The binder in this series covers a patch of an MmcQ/YjbR family DNA-binding protein where strands and loops meet. The strands offer hydrophobic side chains and several lysines, and the loops add aromatic rings.

The target sequence is: MTGDEIRKIAFKIASQLPKSELDYPFGEDIPVFKVLGKVFMLSFDLQGQKVINLKVQPEHGEMLRDVYPSIRVGYHMNKRHWISVYEAEQIDANFIQDLVETSYELVSKTLTKAQKQILAIHQHT

The starting design, a 66-residue minibinder with three helices, is: MEFREQFLQLMGEDFDEQLFAWFAEYLGLKEILDNYGDDLSEERREEIRRQMKMYKKKMMDFFLPL

Backbone model:
Amino acid sequence: MTGDEIRKIAFKIASQLPKSELDYPFGEDIPVFKVLGKVFMLSFDLQGQKVINLKVQPEHGEMLRDVYPSIRVGYHMNKRHWISVYEAEQIDANFIQDLVETSYELVSKTLTKAQKQILAIHQHT
Amino acid sequence: MEFREQFLQLMGEDFDEQLFAWFAEYLGLKEILDNYGDDLSEERREEIRRQMKMYKKKMMDFFLPL
Repeated sequence: MTGDEIRKIAFKIASQLPKSELDYPFGEDIPVFKVLGKVFMLSFDLQGQKVINLKVQPEHGEMLRDVYPSIRVGYHMNKRHWISVYEAEQIDANFIQDLVETSYELVSKTLTKAQKQILAIHQHT
Repeated sequence: MEFREQFLQLMGEDFDEQLFAWFAEYLGLKEILDNYGDDLSEERREEIRRQMKMYKKKMMDFFLPL
């Protein structure tokens, strides 16, 4: 998949998640998806290639980086919870969907009890 | 302005002081341009835009370190 295709799928999935909001806190060329104000996906245009950053479980991130050359450390090295996903032929739409949903779930777990209650209400409506 | 509170809400446990410093500089410059840009010369506006690009690049390099 090209970087454009990966970004398009990732944005579609992210936009459908409960209380997901698109914002541009770093300017119009760095879209950020948030759940109740907390970032779970960023996207960059790096020299014509679309790149996405997603939160991961550290052990899963290590495995992904070992298996996929197109998956790299995202966000400062001492923060092992982020990966960068670059374009690659061996990444498909289901793989991207799983990564985006997992990132959203991981970030949602760090919300306050009050925020999690808000999220549960909107999931039932 | 409460740039620090805004950035802490956004980043949570991923908050970083250096990244925040660049974020605050970027937003401060953007606020000047948005609220007072018409009172500035074109030369001054271009200098502000150049500085904003610099801070944005620093933040992007932090998000994509390799």

Every structure and binding outcome here is computed rather than measured. Each mutant is built on the running best, initially the starting design, and compared with it.

## Position 27 in helix 2

The binder's Leu27 only grazes target Pro25. Does L27Q improve binding to the target?

No, it makes predicted binding much worse, and the mutant cannot be placed reliably on the target. So faint an original contact does not explain so large a loss.

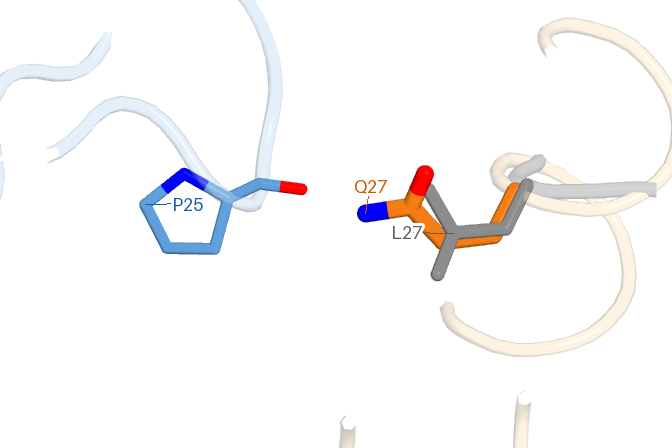
L27Q beside target Pro25, with the old side chain in gray, the new one in orange and the target in blue. Throughout, dashed lines are the polar contacts of just the one model drawn; the text follows the consensus of the predictions, so the two can differ.

## Position 9 in helix 1

The binder's Gln9 brushes target Leu36, Gly37 and Lys38. Would Q9K favor binding relative to the running best?

No, it is predicted to disfavor binding, and no dependable pose emerges. A positive charge near target Lys38 may be unwelcome, or glutamine itself may suit this spot.

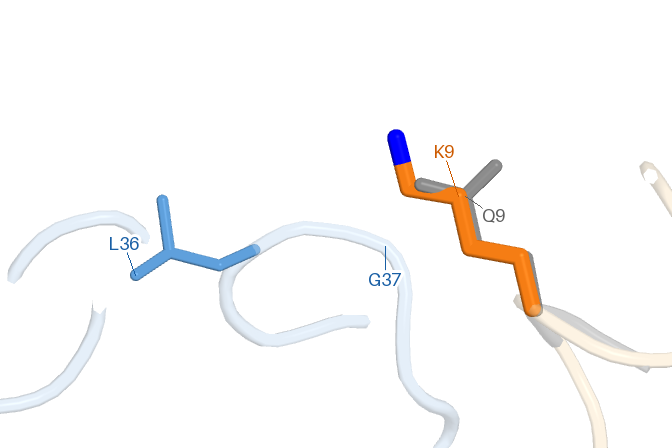
Q9K next to target Leu36 and Gly37.

## Position 56 in helix 3

The binder's Lys56 lies against target Asp29 and Ile30, forming a salt bridge with the aspartate. Does K56S give better affinity than the running best has?

Yes, predicted affinity is better, and K56S is carried forward. Ser56 hydrogen-bonds to the backbone of target Phe26. Binder Leu10, Tyr26 and Met60 gain contacts with target Val39, Gly27 and Ile30, respectively, while binder Phe7 leaves target Phe26. A short side chain may let this target loop nestle closer, outweighing the lost salt bridge.

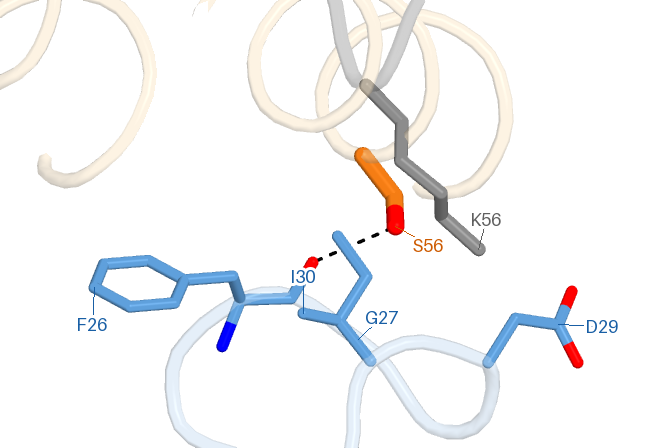
K56S with target Phe26, Gly27, Asp29 and Ile30.

## Positions 10 and 62

Binder Leu10 sits among target Pro25, Phe26, Lys34 and Val39, sharing a backbone hydrogen bond with the valine. In helix 3, binder Phe62 rests on target Tyr75 and His76. What do L10E and F62L together do to binding?

They severely impair predicted binding, leaving no convincing complex. Burying a charge and removing an aromatic ring could both be costly, but the pair does not separate their effects.

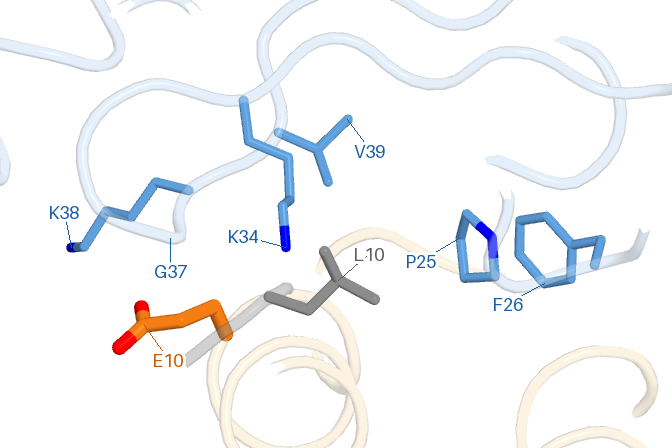
L10E among target Pro25, Phe26, Lys34 and Val39.

## Position 13 in the first connecting loop

Binder Glu13 forms salt bridges with target Lys38 and Lys55. Does E13Q render the binder less effective?

Yes, it is predicted to bind far less effectively. The pose shifts, and Gln13 makes a backbone hydrogen bond to target Trp82. Binder Asp14 and Phe15 find new partners, but binder Leu10 loses target Pro25, Phe26 and Lys34. Glutamine is about the size of glutamate, so the negative charge probably helps hold the binder in register.

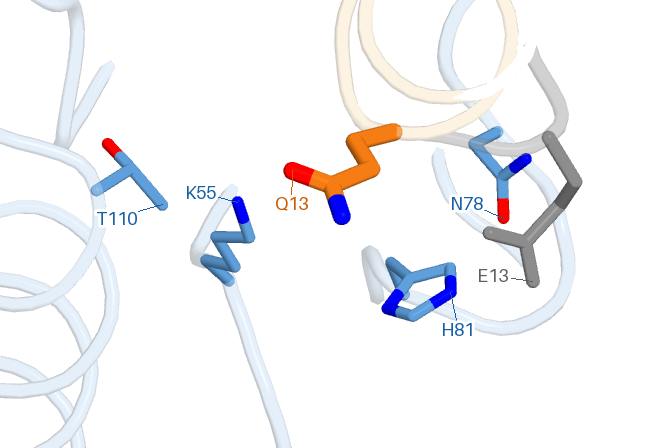
E13Q with target Lys55, Asn78, His81 and Thr110, the old binder overlaid on the new pose.

## Position 19 in helix 2

Binder Leu19 leans on target Tyr75. Is L19W likely to improve, impair or maintain binding?

It is expected to impair binding greatly, and the binder's placement becomes uncertain. Tryptophan is also hydrophobic, but its rigid double ring may be too bulky for the space leucine fills.

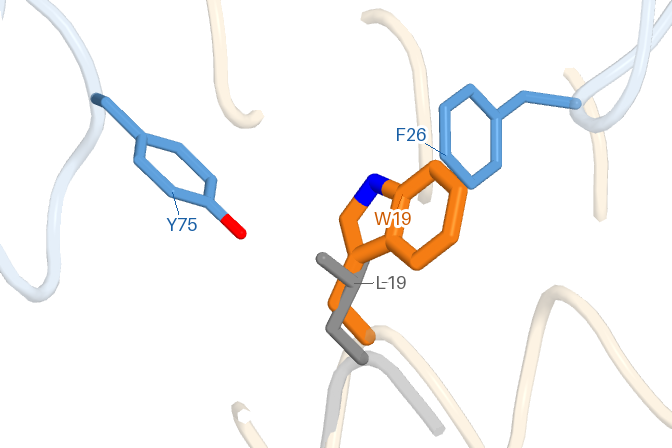
L19W overlaid on the earlier pose, near target Phe26 and Tyr75.

## Position 65 in the tail

Binder Pro65, just past helix 3, touches target Ser84. Does P65G improve binding to the target?

Yes, predicted binding improves greatly, and P65G joins K56S in the running best. Gly65 has no lasting target contact, but its neighbors Leu64 and Leu66 both reach target Leu46. Binder Phe7 also regains target Phe26, while binder Met60 loses target Ile30. Replacing rigid proline with flexible glycine plausibly frees the tail to lay its leucines on a hydrophobic strand.

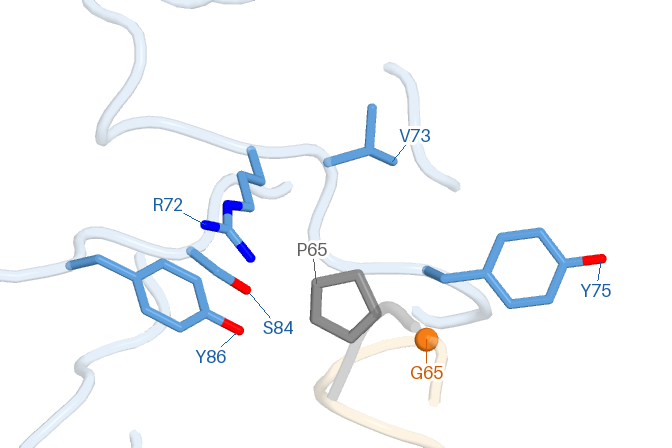
P65G near target Arg72, Val73, Tyr75, Ser84 and Tyr86.

## Position 63 in helix 3

Binder Phe63 nestles against target Phe26, Leu42 and Phe44, with a backbone hydrogen bond to target Asn53. Would F63R favor binding?

No, it strongly disfavors modelled binding, and no trustworthy pose remains. These hydrophobic target side chains probably offer arginine too little in return for pulling its charge out of water.

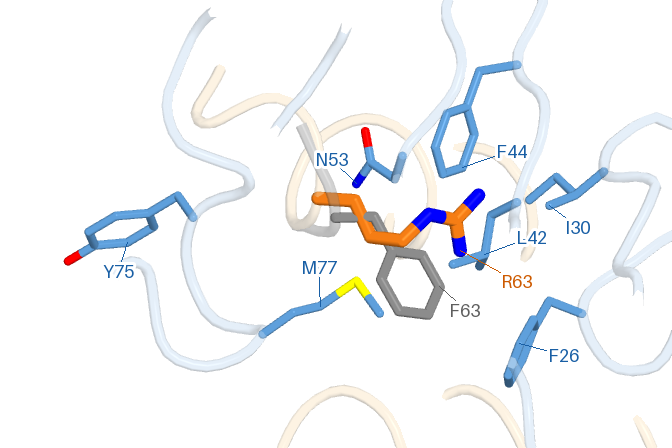
F63R overlaid on the earlier pose, among target Phe26, Leu42, Phe44 and Asn53.

## Position 16 in the first connecting loop

Binder Asp16 makes no consistent contact with the target. Does D16L give better affinity than the running best has?

No, predicted affinity is far poorer, with no well-defined complex. The contacts do not explain this, though aspartate might help shape the binder's own loop.

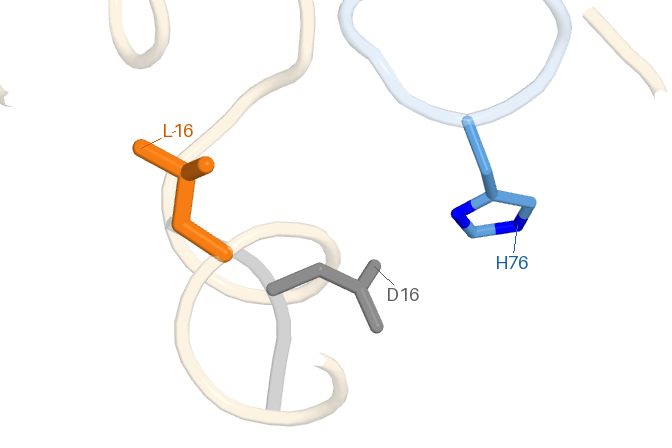
D16L overlaid on the earlier pose, with target His76.

## Lysine at position 63

Binder Phe63 still lies against target Phe26, Leu42 and Phe44. What does F63K do to binding?

It sharply impairs predicted binding, and the binder finds no reliable seat. Like arginine, lysine replaces a flat ring with a flexible, charged chain, a likely mismatch for this oily patch.

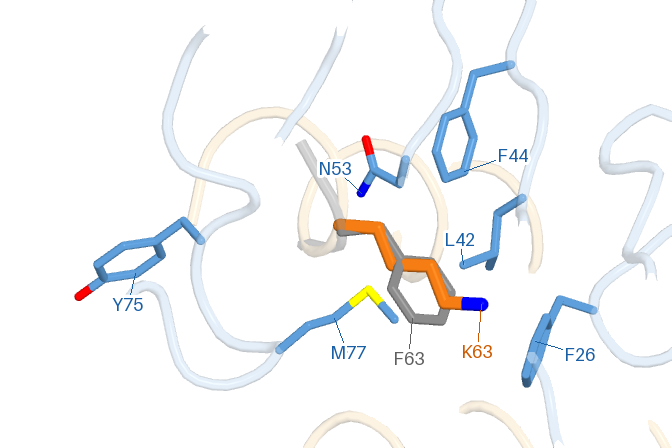
F63K overlaid on the earlier pose, facing target Phe26, Leu42 and Phe44.

## Methionine at position 63

F63M puts an uncharged chain where binder Phe63 meets that same patch and bonds to target Asn53. Does it render the binder less effective?

Yes, computed binding is far weaker. Met63 still touches target Phe26, Leu42 and Phe44, with a backbone hydrogen bond to target Tyr75 instead of Asn53. Binder Met11 takes over from Leu10 against target Val39. Taken together, the substitutions here suggest that hydrophobicity is not enough and the aromatic ring's shape matters.

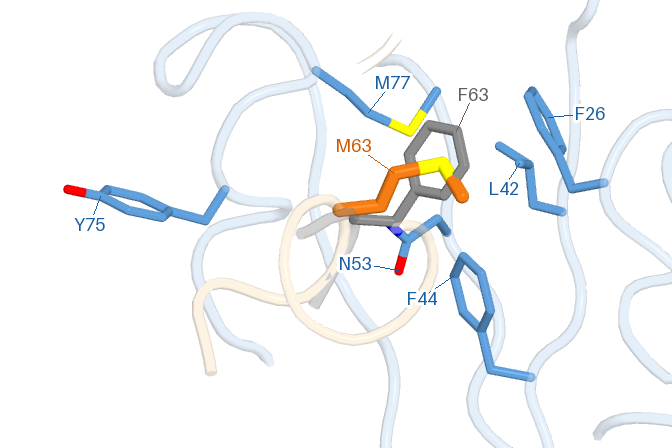
F63M among target Phe26, Leu42, Phe44, Asn53 and Tyr75.

## Serine at position 9

In the running best, binder Gln9 rests against target Gly37. Is Q9S likely to improve, impair or maintain binding?

A large impairment is predicted. Ser9 only skims target Gly37 and Lys38. Since lysine also fares poorly, glutamine may offer a useful combination of reach and neutrality.

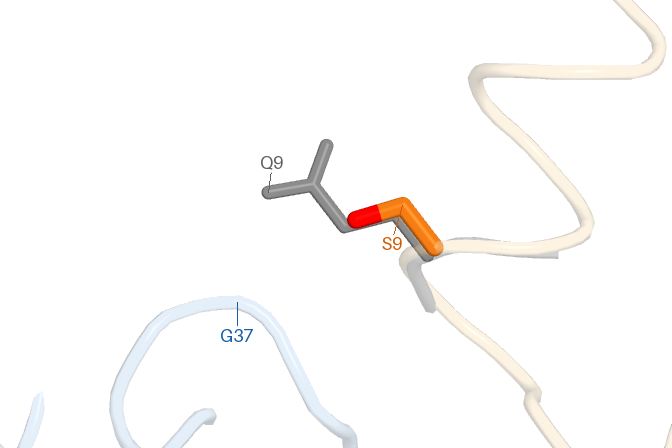
Q9S beside target Gly37.

## Position 7 in helix 1

Binder Phe7 contacts target Phe26. Does F7Y improve binding to the target?

No, predicted binding is much worse, and the pose is unresolved. Tyrosine adds only a hydroxyl, which may lack either room or a hydrogen-bond partner here.

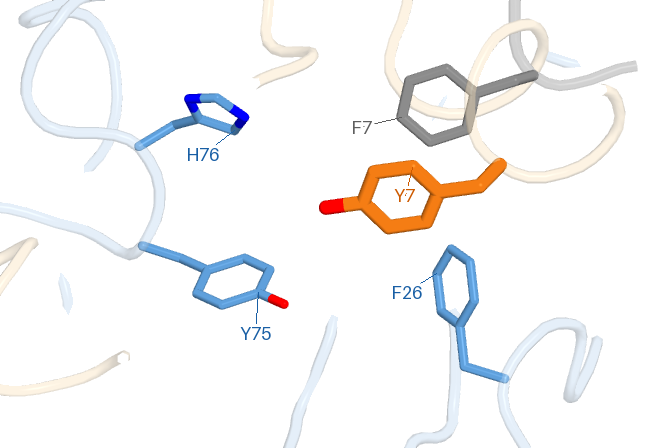
F7Y with target Phe26, Tyr75 and His76.

## Positions 2 and 27

Neither Glu2, at the binder's N-terminal end, nor Leu27 in helix 2 keeps steady contact with the target in the running best. Would E2T and L27Q together favor binding?

Yes, the pair is predicted to favor binding, and both are carried forward. Thr2 has no stable target partner, while Gln27 hydrogen-bonds to the backbone of target Pro25, something a leucine side chain cannot do.

That bond may help, but neither substitution can take the credit alone. L27Q does badly in the starting design, so its effect seems to depend on E2T, K56S, P65G or some combination of them.

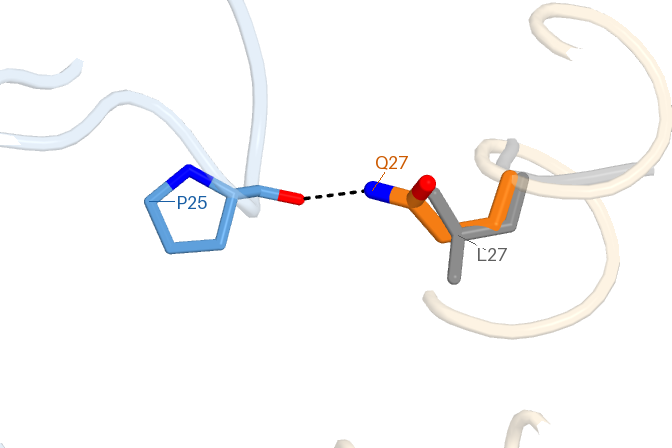
L27Q next to target Pro25.

## Asparagine at position 10

Binder Leu10 remains tucked against target Pro25, Phe26, Lys34 and Val39. Does L10N give better affinity than the running best has?

No, expected affinity is far poorer, and no credible pose appears. Asparagine is close to leucine in size but polar, which suggests that this site depends on nonpolar packing.

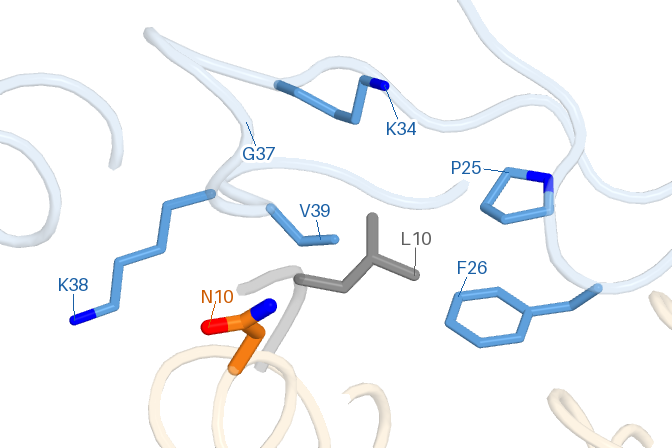
L10N overlaid on the earlier pose, among target Pro25, Phe26, Lys34 and Val39.

## Position 60 in helix 3

Binder Met60 lies on target Phe44. What does M60F do to binding?

It leaves predicted binding about unchanged, so methionine stays. Phe60 spreads across target Ile30, Phe44, Asp45 and Leu46, but binder Phe62 loses its backbone hydrogen bond with target His76. The gain and the loss may cancel.

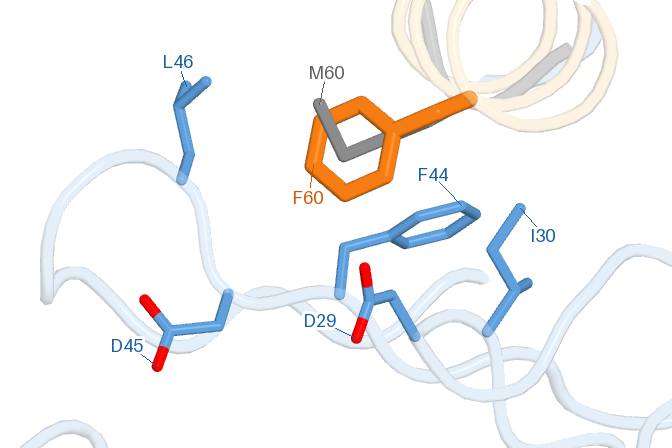
M60F with target Ile30, Phe44, Asp45 and Leu46.

## Positions 10 and 56

Binder Leu10 contacts target Pro25, Phe26, Lys34 and Val39, while binder Ser56 bonds to the backbone of target Phe26. Do L10E and S56Y together render the binder less effective?

Yes, predicted binding is far weaker, with no settled pose. Glutamate puts a charge in a largely nonpolar site, and tyrosine is probably too long to reproduce serine's bond. Either could be responsible, although the L10N result casts suspicion on losing the leucine.

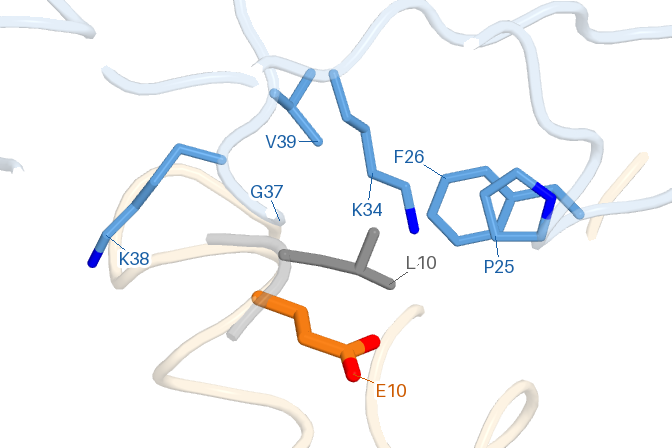
L10E beside target Pro25, Phe26, Lys34, Lys38 and Val39.

## What this target wants

The best design overall carries E2T, L27Q, K56S and P65G. It is predicted to bind far better than the start, with a confidently modelled interface.

Its sequence is: MTFREQFLQLMGEDFDEQLFAWFAEYQGLKEILDNYGDDLSEERREEIRRQMKMYSKKMMDFFLGL

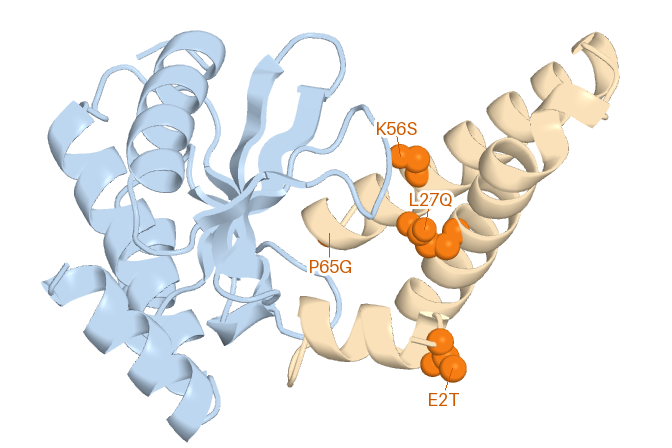
The final complex, with the target in pale blue, the binder in pale orange and side chains that differ from the start as orange spheres.

The predictions favor a closely fitted hydrophobic center. Binder Phe7, Leu10, Phe23, Tyr26, Met59 and Phe63 gather around target Phe26, while binder Met11, Leu19, Phe62 and Phe63 cover target Tyr75. Among the side chains tried, the preferences are phenylalanine at binder positions 7 and 63 and leucine at 10 and 19. Position 60, over target Phe44, accepts methionine or phenylalanine.

Around that center, the favored design pairs its acidic Glu13 with target Lys38 and Lys55, and its Asp14 with target Lys55 and Trp82. It keeps Gln9 and Asp16, and offers hydrogen bonds to the target's loop backbone from a small Ser56 and, alongside the other retained substitutions, Gln27. Glycine at binder position 65 appears to let the flanking leucines reach target Leu46.

The predictions argue against polar side chains in the hydrophobic center, extra bulk at binder position 19, a neutral residue at 13 and losing the ring at 63.